# Designing a minibinder against a DUF4177 protein

The target was a DUF4177 domain-containing protein from Actinomycetota, possibly a single domain of it.

Target sequence: MQRYTYKVVEVREKLLGGKMSGDKLEKLLNDHAEDGWQLKAITSAEVKGRVGPGGVDGLLVTFERPVQ

Starting binder: EKEDEFDDDEDVTTYEFTIEVDGNVITFTIRRISGGGATYVYRFKLPKPNGGNDTDLFLKLAILFAKKIAKLDDDDSPELDQADFNEILKEAQQ

All structures and binding effects here were computed predictions, presumably sensible estimates but never measured.

## The second helix and the N-terminal segment

The first step was A70->I. In the binder's second helix, A70 rested against target V47 and shared a backbone hydrogen bond with target K48. The variant was predicted to bind more weakly than the start. It could not be placed reliably on the target, so crowding by the larger side chain was only a possible explanation.

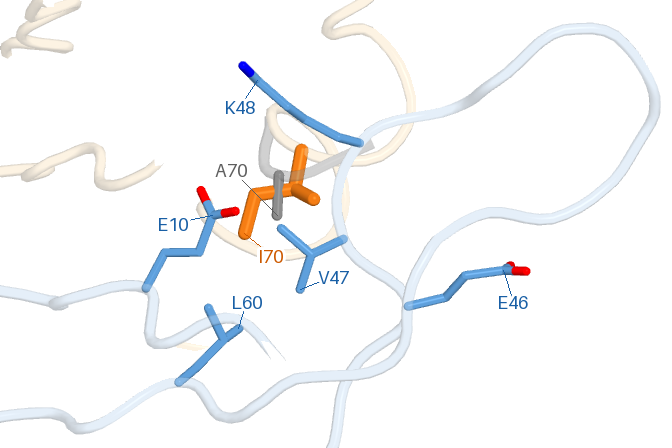
A70->I near target V47 and K48, with the old side chain in gray, the new one in orange and target residues in blue. Only one of the repeated predictions is pictured each time, with dashes for its possible hydrogen bonds; the description keeps to bonds found in a majority of the models.

Step two, E10->P, changed a binder loop residue that formed a salt bridge with target R50 and a backbone hydrogen bond with target R12. This design was expected to be a stronger binder and became the current lead. The proline made a backbone hydrogen bond to R50, while binder E5 and F6 reached target K27 and L28. A stiffer loop may have helped position the first helix.

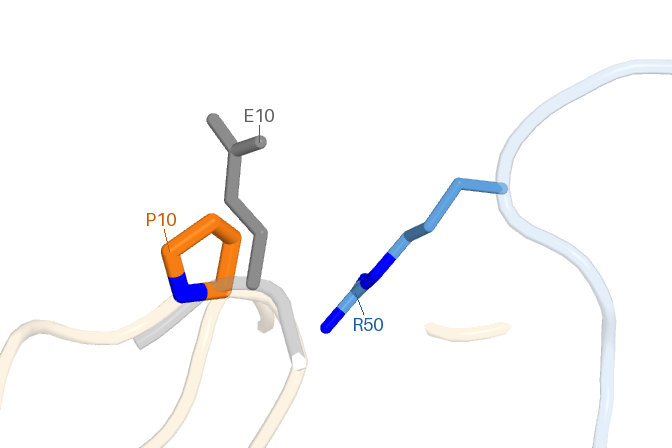
E10->P beside target R50.

Step three combined F6->M + D73->E. Binder F6 lay against target K24 and L28, and D73 grazed target K48. Predicted binding weakened, and both swaps were dropped. The glutamate gained a salt bridge with K48, but the methionine only brushed target L15 and K24. Losing the aromatic packing may have outweighed the new charge pair, though the effects were not separated.

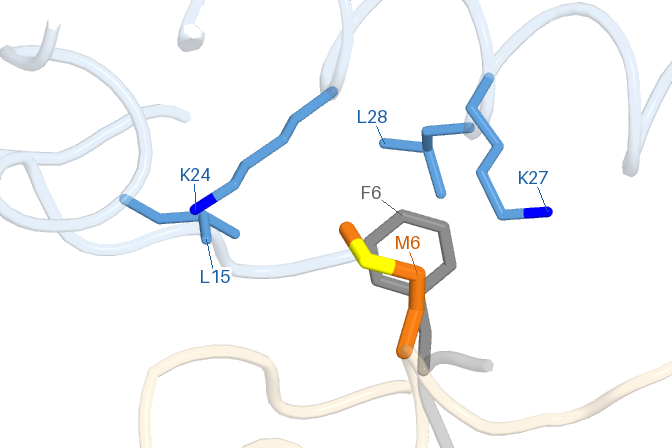
F6->M among target L15, K24, K27 and L28.

In step four, E3->A + T18->L, binder E3 had formed a salt bridge with target K7, and T18, on the first strand, had leaned on target R3. The pair was predicted to bind more tightly and was carried forward. The alanine met target H32 and made a backbone hydrogen bond to target D35, while the leucine stayed against R3. Binder K2 and F6 also reached target D31, suggesting a better-seated first helix, although either swap could have supplied the gain.

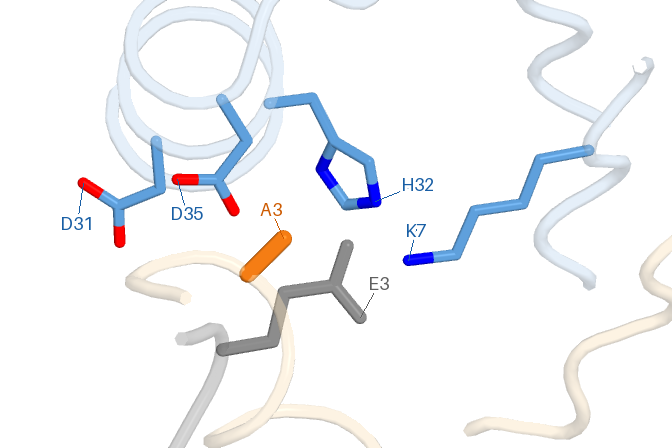
E3->A with target K7, D31, H32 and D35.

Step five tried E1->G + V12->I. Binder E1 sat against the like-charged target D35 and paired with target R65, while V12 lightly touched target V9, E10, R12 and L15. Expected binding was about the same, so the current lead stayed. The isoleucine settled against V9, the glycine only skimmed D35, and binder E5 lost its salt bridge to target K27. Small gains and losses may have cancelled.

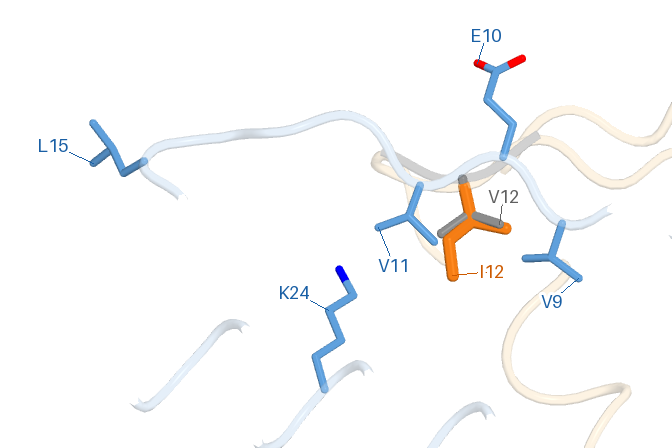
V12->I near target V9, E10, V11 and L15.

## The helices and the face of the target's sheet

Step six was F6->Y + A62->P. Binder F6 contacted target K27, L28 and D31, and A62, in the second helix, just reached target Y6 and V8. Predicted affinity hardly moved, and the pair was not kept. The new tyrosine lay against target L28, D31 and H32 and hydrogen-bonded to D31, and the proline met target Y6. Loss of the salt bridge from binder E5 to target K27 may have offset these additions.

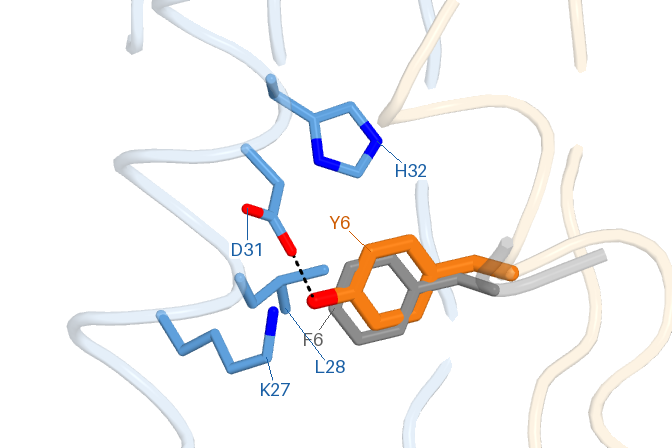
F6->Y with target K27, L28, D31 and H32.

Step seven, A62->P + D76->P, again replaced the alanine near target Y6 and V8, along with a loop aspartate that had no lasting target contact. The result was expected to be a stronger binder and became the current lead. Binder P62 pressed against target Y6, P76 stayed off the target, and binder T13 and Y15 gained contacts with target E10. Proline often disrupts helices, but here it may have filled space or stiffened the loop. Neither swap was tested alone.

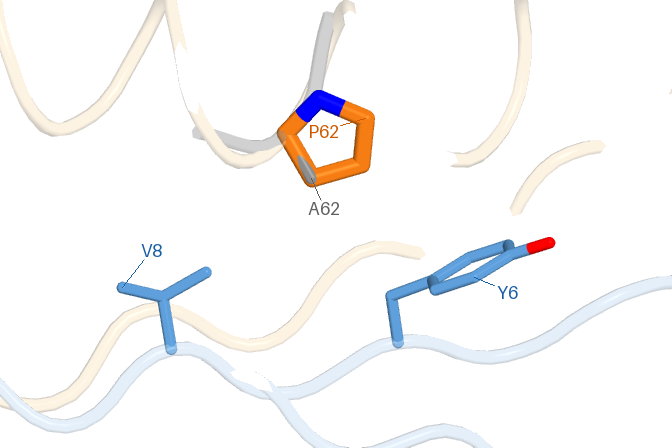
A62->P beside target Y6 and V8.

Step eight, D74->Q, altered a binder loop residue that formed a salt bridge with target R50. The variant was predicted to bind more weakly and was set aside. The neutral glutamine only grazed target K48, and binder P10, D11 and T13 lost hydrogen bonds to the target. The negative charge probably helped hold this arginine-rich region in place.

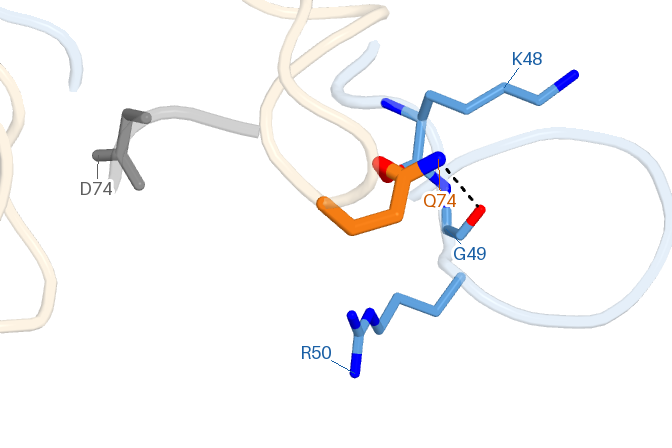
D74->Q near target K48 and R50, with the old binder laid onto the new pose.

Step nine made K2->P + F65->A. Binder K2 touched target D31 and made a backbone hydrogen bond to target D35, despite lying near the positive target K27. Binder F65 had no persistent target partner. A weaker binder was expected, and the current lead stood. Neither new residue held a target contact, and binder E1 lost its partners too. The proline may have unseated the N-terminus, or removing the phenylalanine may have loosened the binder's own fold.

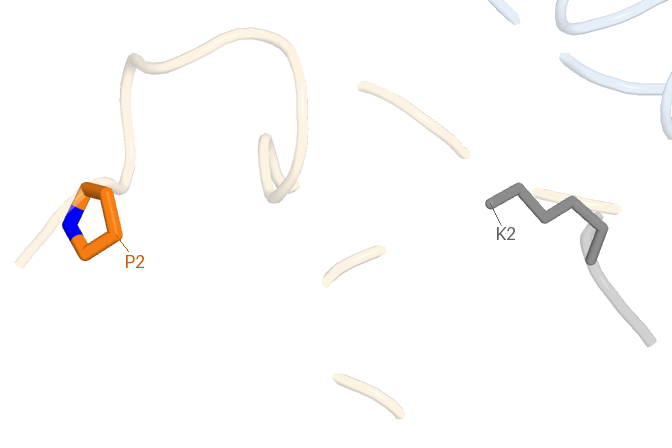
K2->P, with the old binder laid onto the new pose and no target residue close enough to draw.

Step ten, D56->E + F58->K, changed the second helix, where D56 made no regular target contact and F58 lay against target Y4 and Y6. This design was predicted to bind far more weakly and was discarded. The glutamate remained off the interface, and the lysine scarcely reached Y6. Trading an aromatic ring for a charge beside these tyrosines was the likelier cause, though it was not isolated.

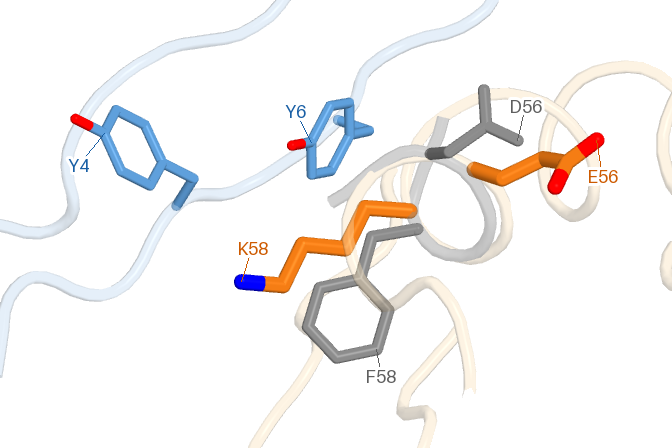
D56->E + F58->K with target Y4 and Y6.

## The paired strand and the nearby loops

Step eleven tested V12->I alone. The binder's valine loosely touched target V9 through R12, as well as R50. Predicted binding was essentially unchanged, and valine was retained. The isoleucine fitted against target V9 and V11, but that extra hydrophobic contact apparently added little.

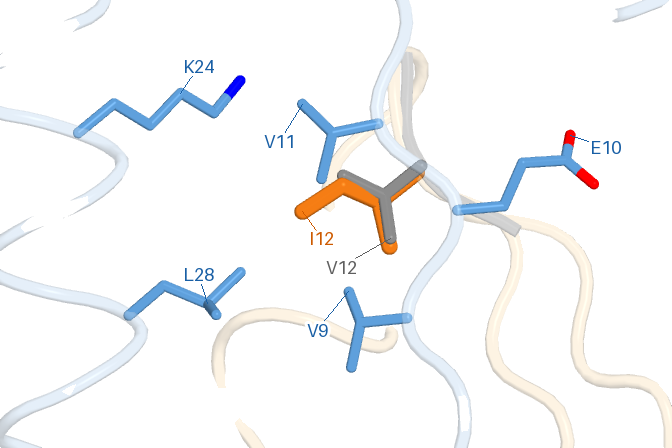
V12->I near target V9, V11, K24 and L28.

Step twelve, L72->G, changed the end of the second helix, where the leucine made only glancing contact with target K48. The variant was expected to be a weaker binder and was not kept. The glycine had no stable target contact, and binder P10, D11 and T13 lost hydrogen bonds across the interface. The leucine may have supported the binder's shape in a way that flexible glycine could not.

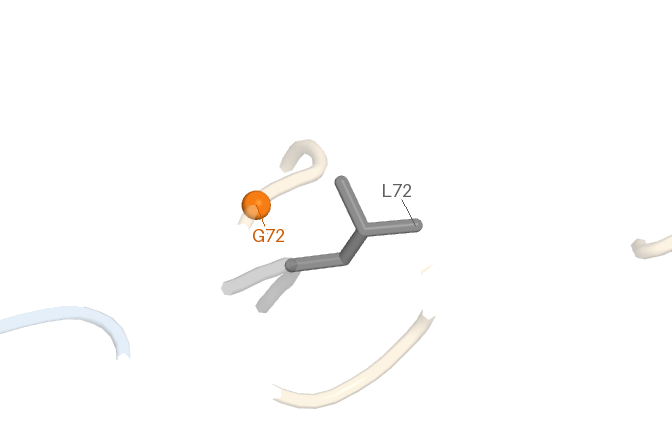
L72->G, with no target residue near enough to show.

Step thirteen was D73->A, at a binder loop residue that by then formed a salt bridge with target K48. Tighter binding was predicted, making this the current lead. The alanine only brushed K48, but binder D74 gained a salt bridge with target R12, and binder A70 reached target E10. Removing one of the adjacent acids may have let the other find a better position.

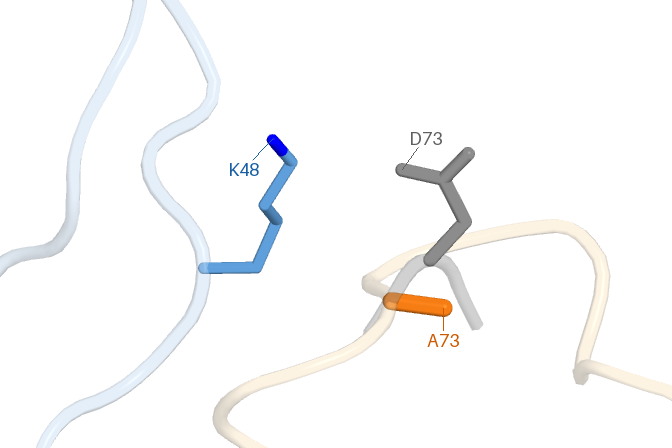
D73->A beside target K48.

Step fourteen paired E1->Q + Y15->Q. Binder E1 touched target D35. Binder Y15 shared a backbone hydrogen bond with target V8, covered target V8 and E10, and hydrogen-bonded to the latter. The design was expected to be a much weaker binder and was dropped. Binder Q15 kept only the backbone bond, and Q1 hardly reached D35. The lost tyrosine contacts probably mattered most, since position 1 had tolerated glycine in step five.

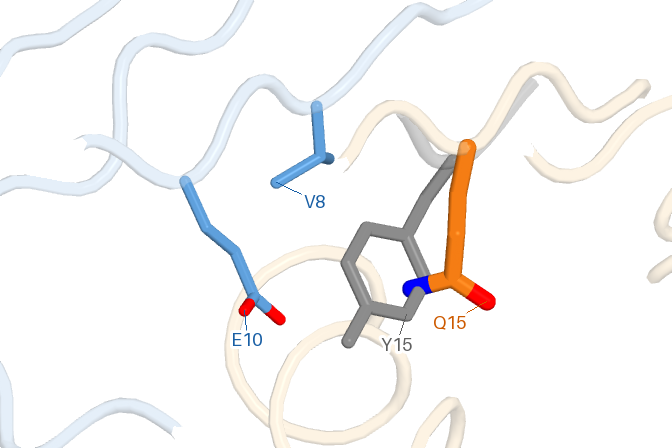
Y15->Q with target V8 and E10.

Step fifteen, P10->Y, replaced the binder proline whose backbone hydrogen-bonded to target R50. It was predicted to bind more weakly, so proline stayed. The tyrosine found no lasting partner, and binder K2 lost its hold on target D31 and D35. This fitted the idea that the proline helped orient the first helix.

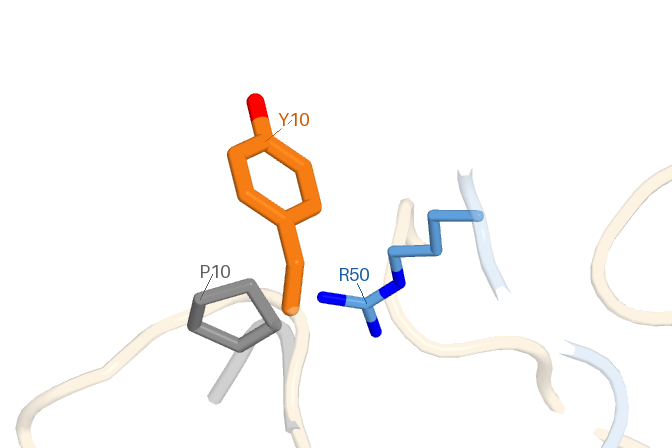
P10->Y near target R50.

Step sixteen was A3->S + D74->E. Binder A3 contacted target H32 and D35, while D74 formed salt bridges with target R12 and R50. Expected binding was weaker, and neither swap was kept. The glutamate preserved those bridges, but the serine left the interface and binder K2 again lost target D31 and D35. That pointed to the more polar, less helix-favoring serine, without ruling out the glutamate.

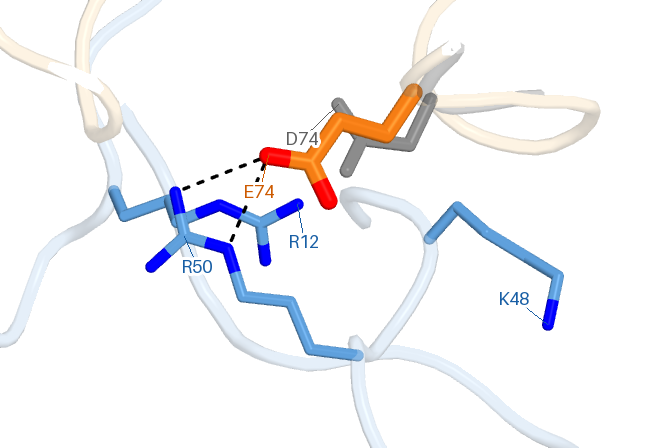
D74->E with target R12, K48 and R50.

## The whole interface

The best design came from step thirteen and carried E3->A + E10->P + T18->L + A62->P + D73->A + D76->P. It was predicted to bind far more tightly than the start, with a confidently modelled interface.

Final binder: EKADEFDDDPDVTTYEFLIEVDGNVITFTIRRISGGGATYVYRFKLPKPNGGNDTDLFLKLPILFAKKIAKLADDPSPELDQADFNEILKEAQQ

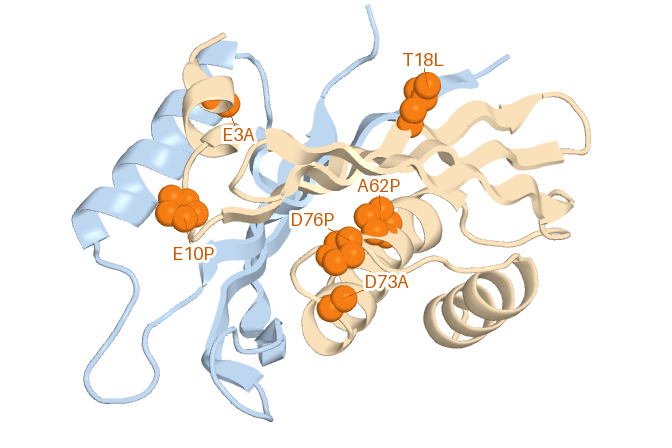
The final complex, with the target in pale blue, the binder in pale orange and side chains that differ from the start as orange spheres.

The predictions favored a binder whose residues 11 to 21 paired backbone to backbone with the target's first strand, from R12 back to Q2. Aromatic side chains at binder positions 15, 17 and 58 covered target Y4, Y6, V8 and E10, and nonpolar residues at 59, 62, 63 and 66 extended that cover across the sheet. Against the target's helix, the favored design placed a small alanine at binder position 3 and an aromatic ring at 6. Single swaps supported proline at binder position 10, alanine at 70 and 73, leucine at 72, and a negative charge at 74 facing target R12 and R50.

The predictions most strongly disfavored the paired swaps that put glutamine at binder position 15 or lysine at 58. They also argued against a bulkier residue at 70, glycine at 72 and loss of the charge at 74. Extra contacts alone were a poor guide: more packing at position 12 left predicted affinity about the same, while giving up the salt bridge at 73 improved it.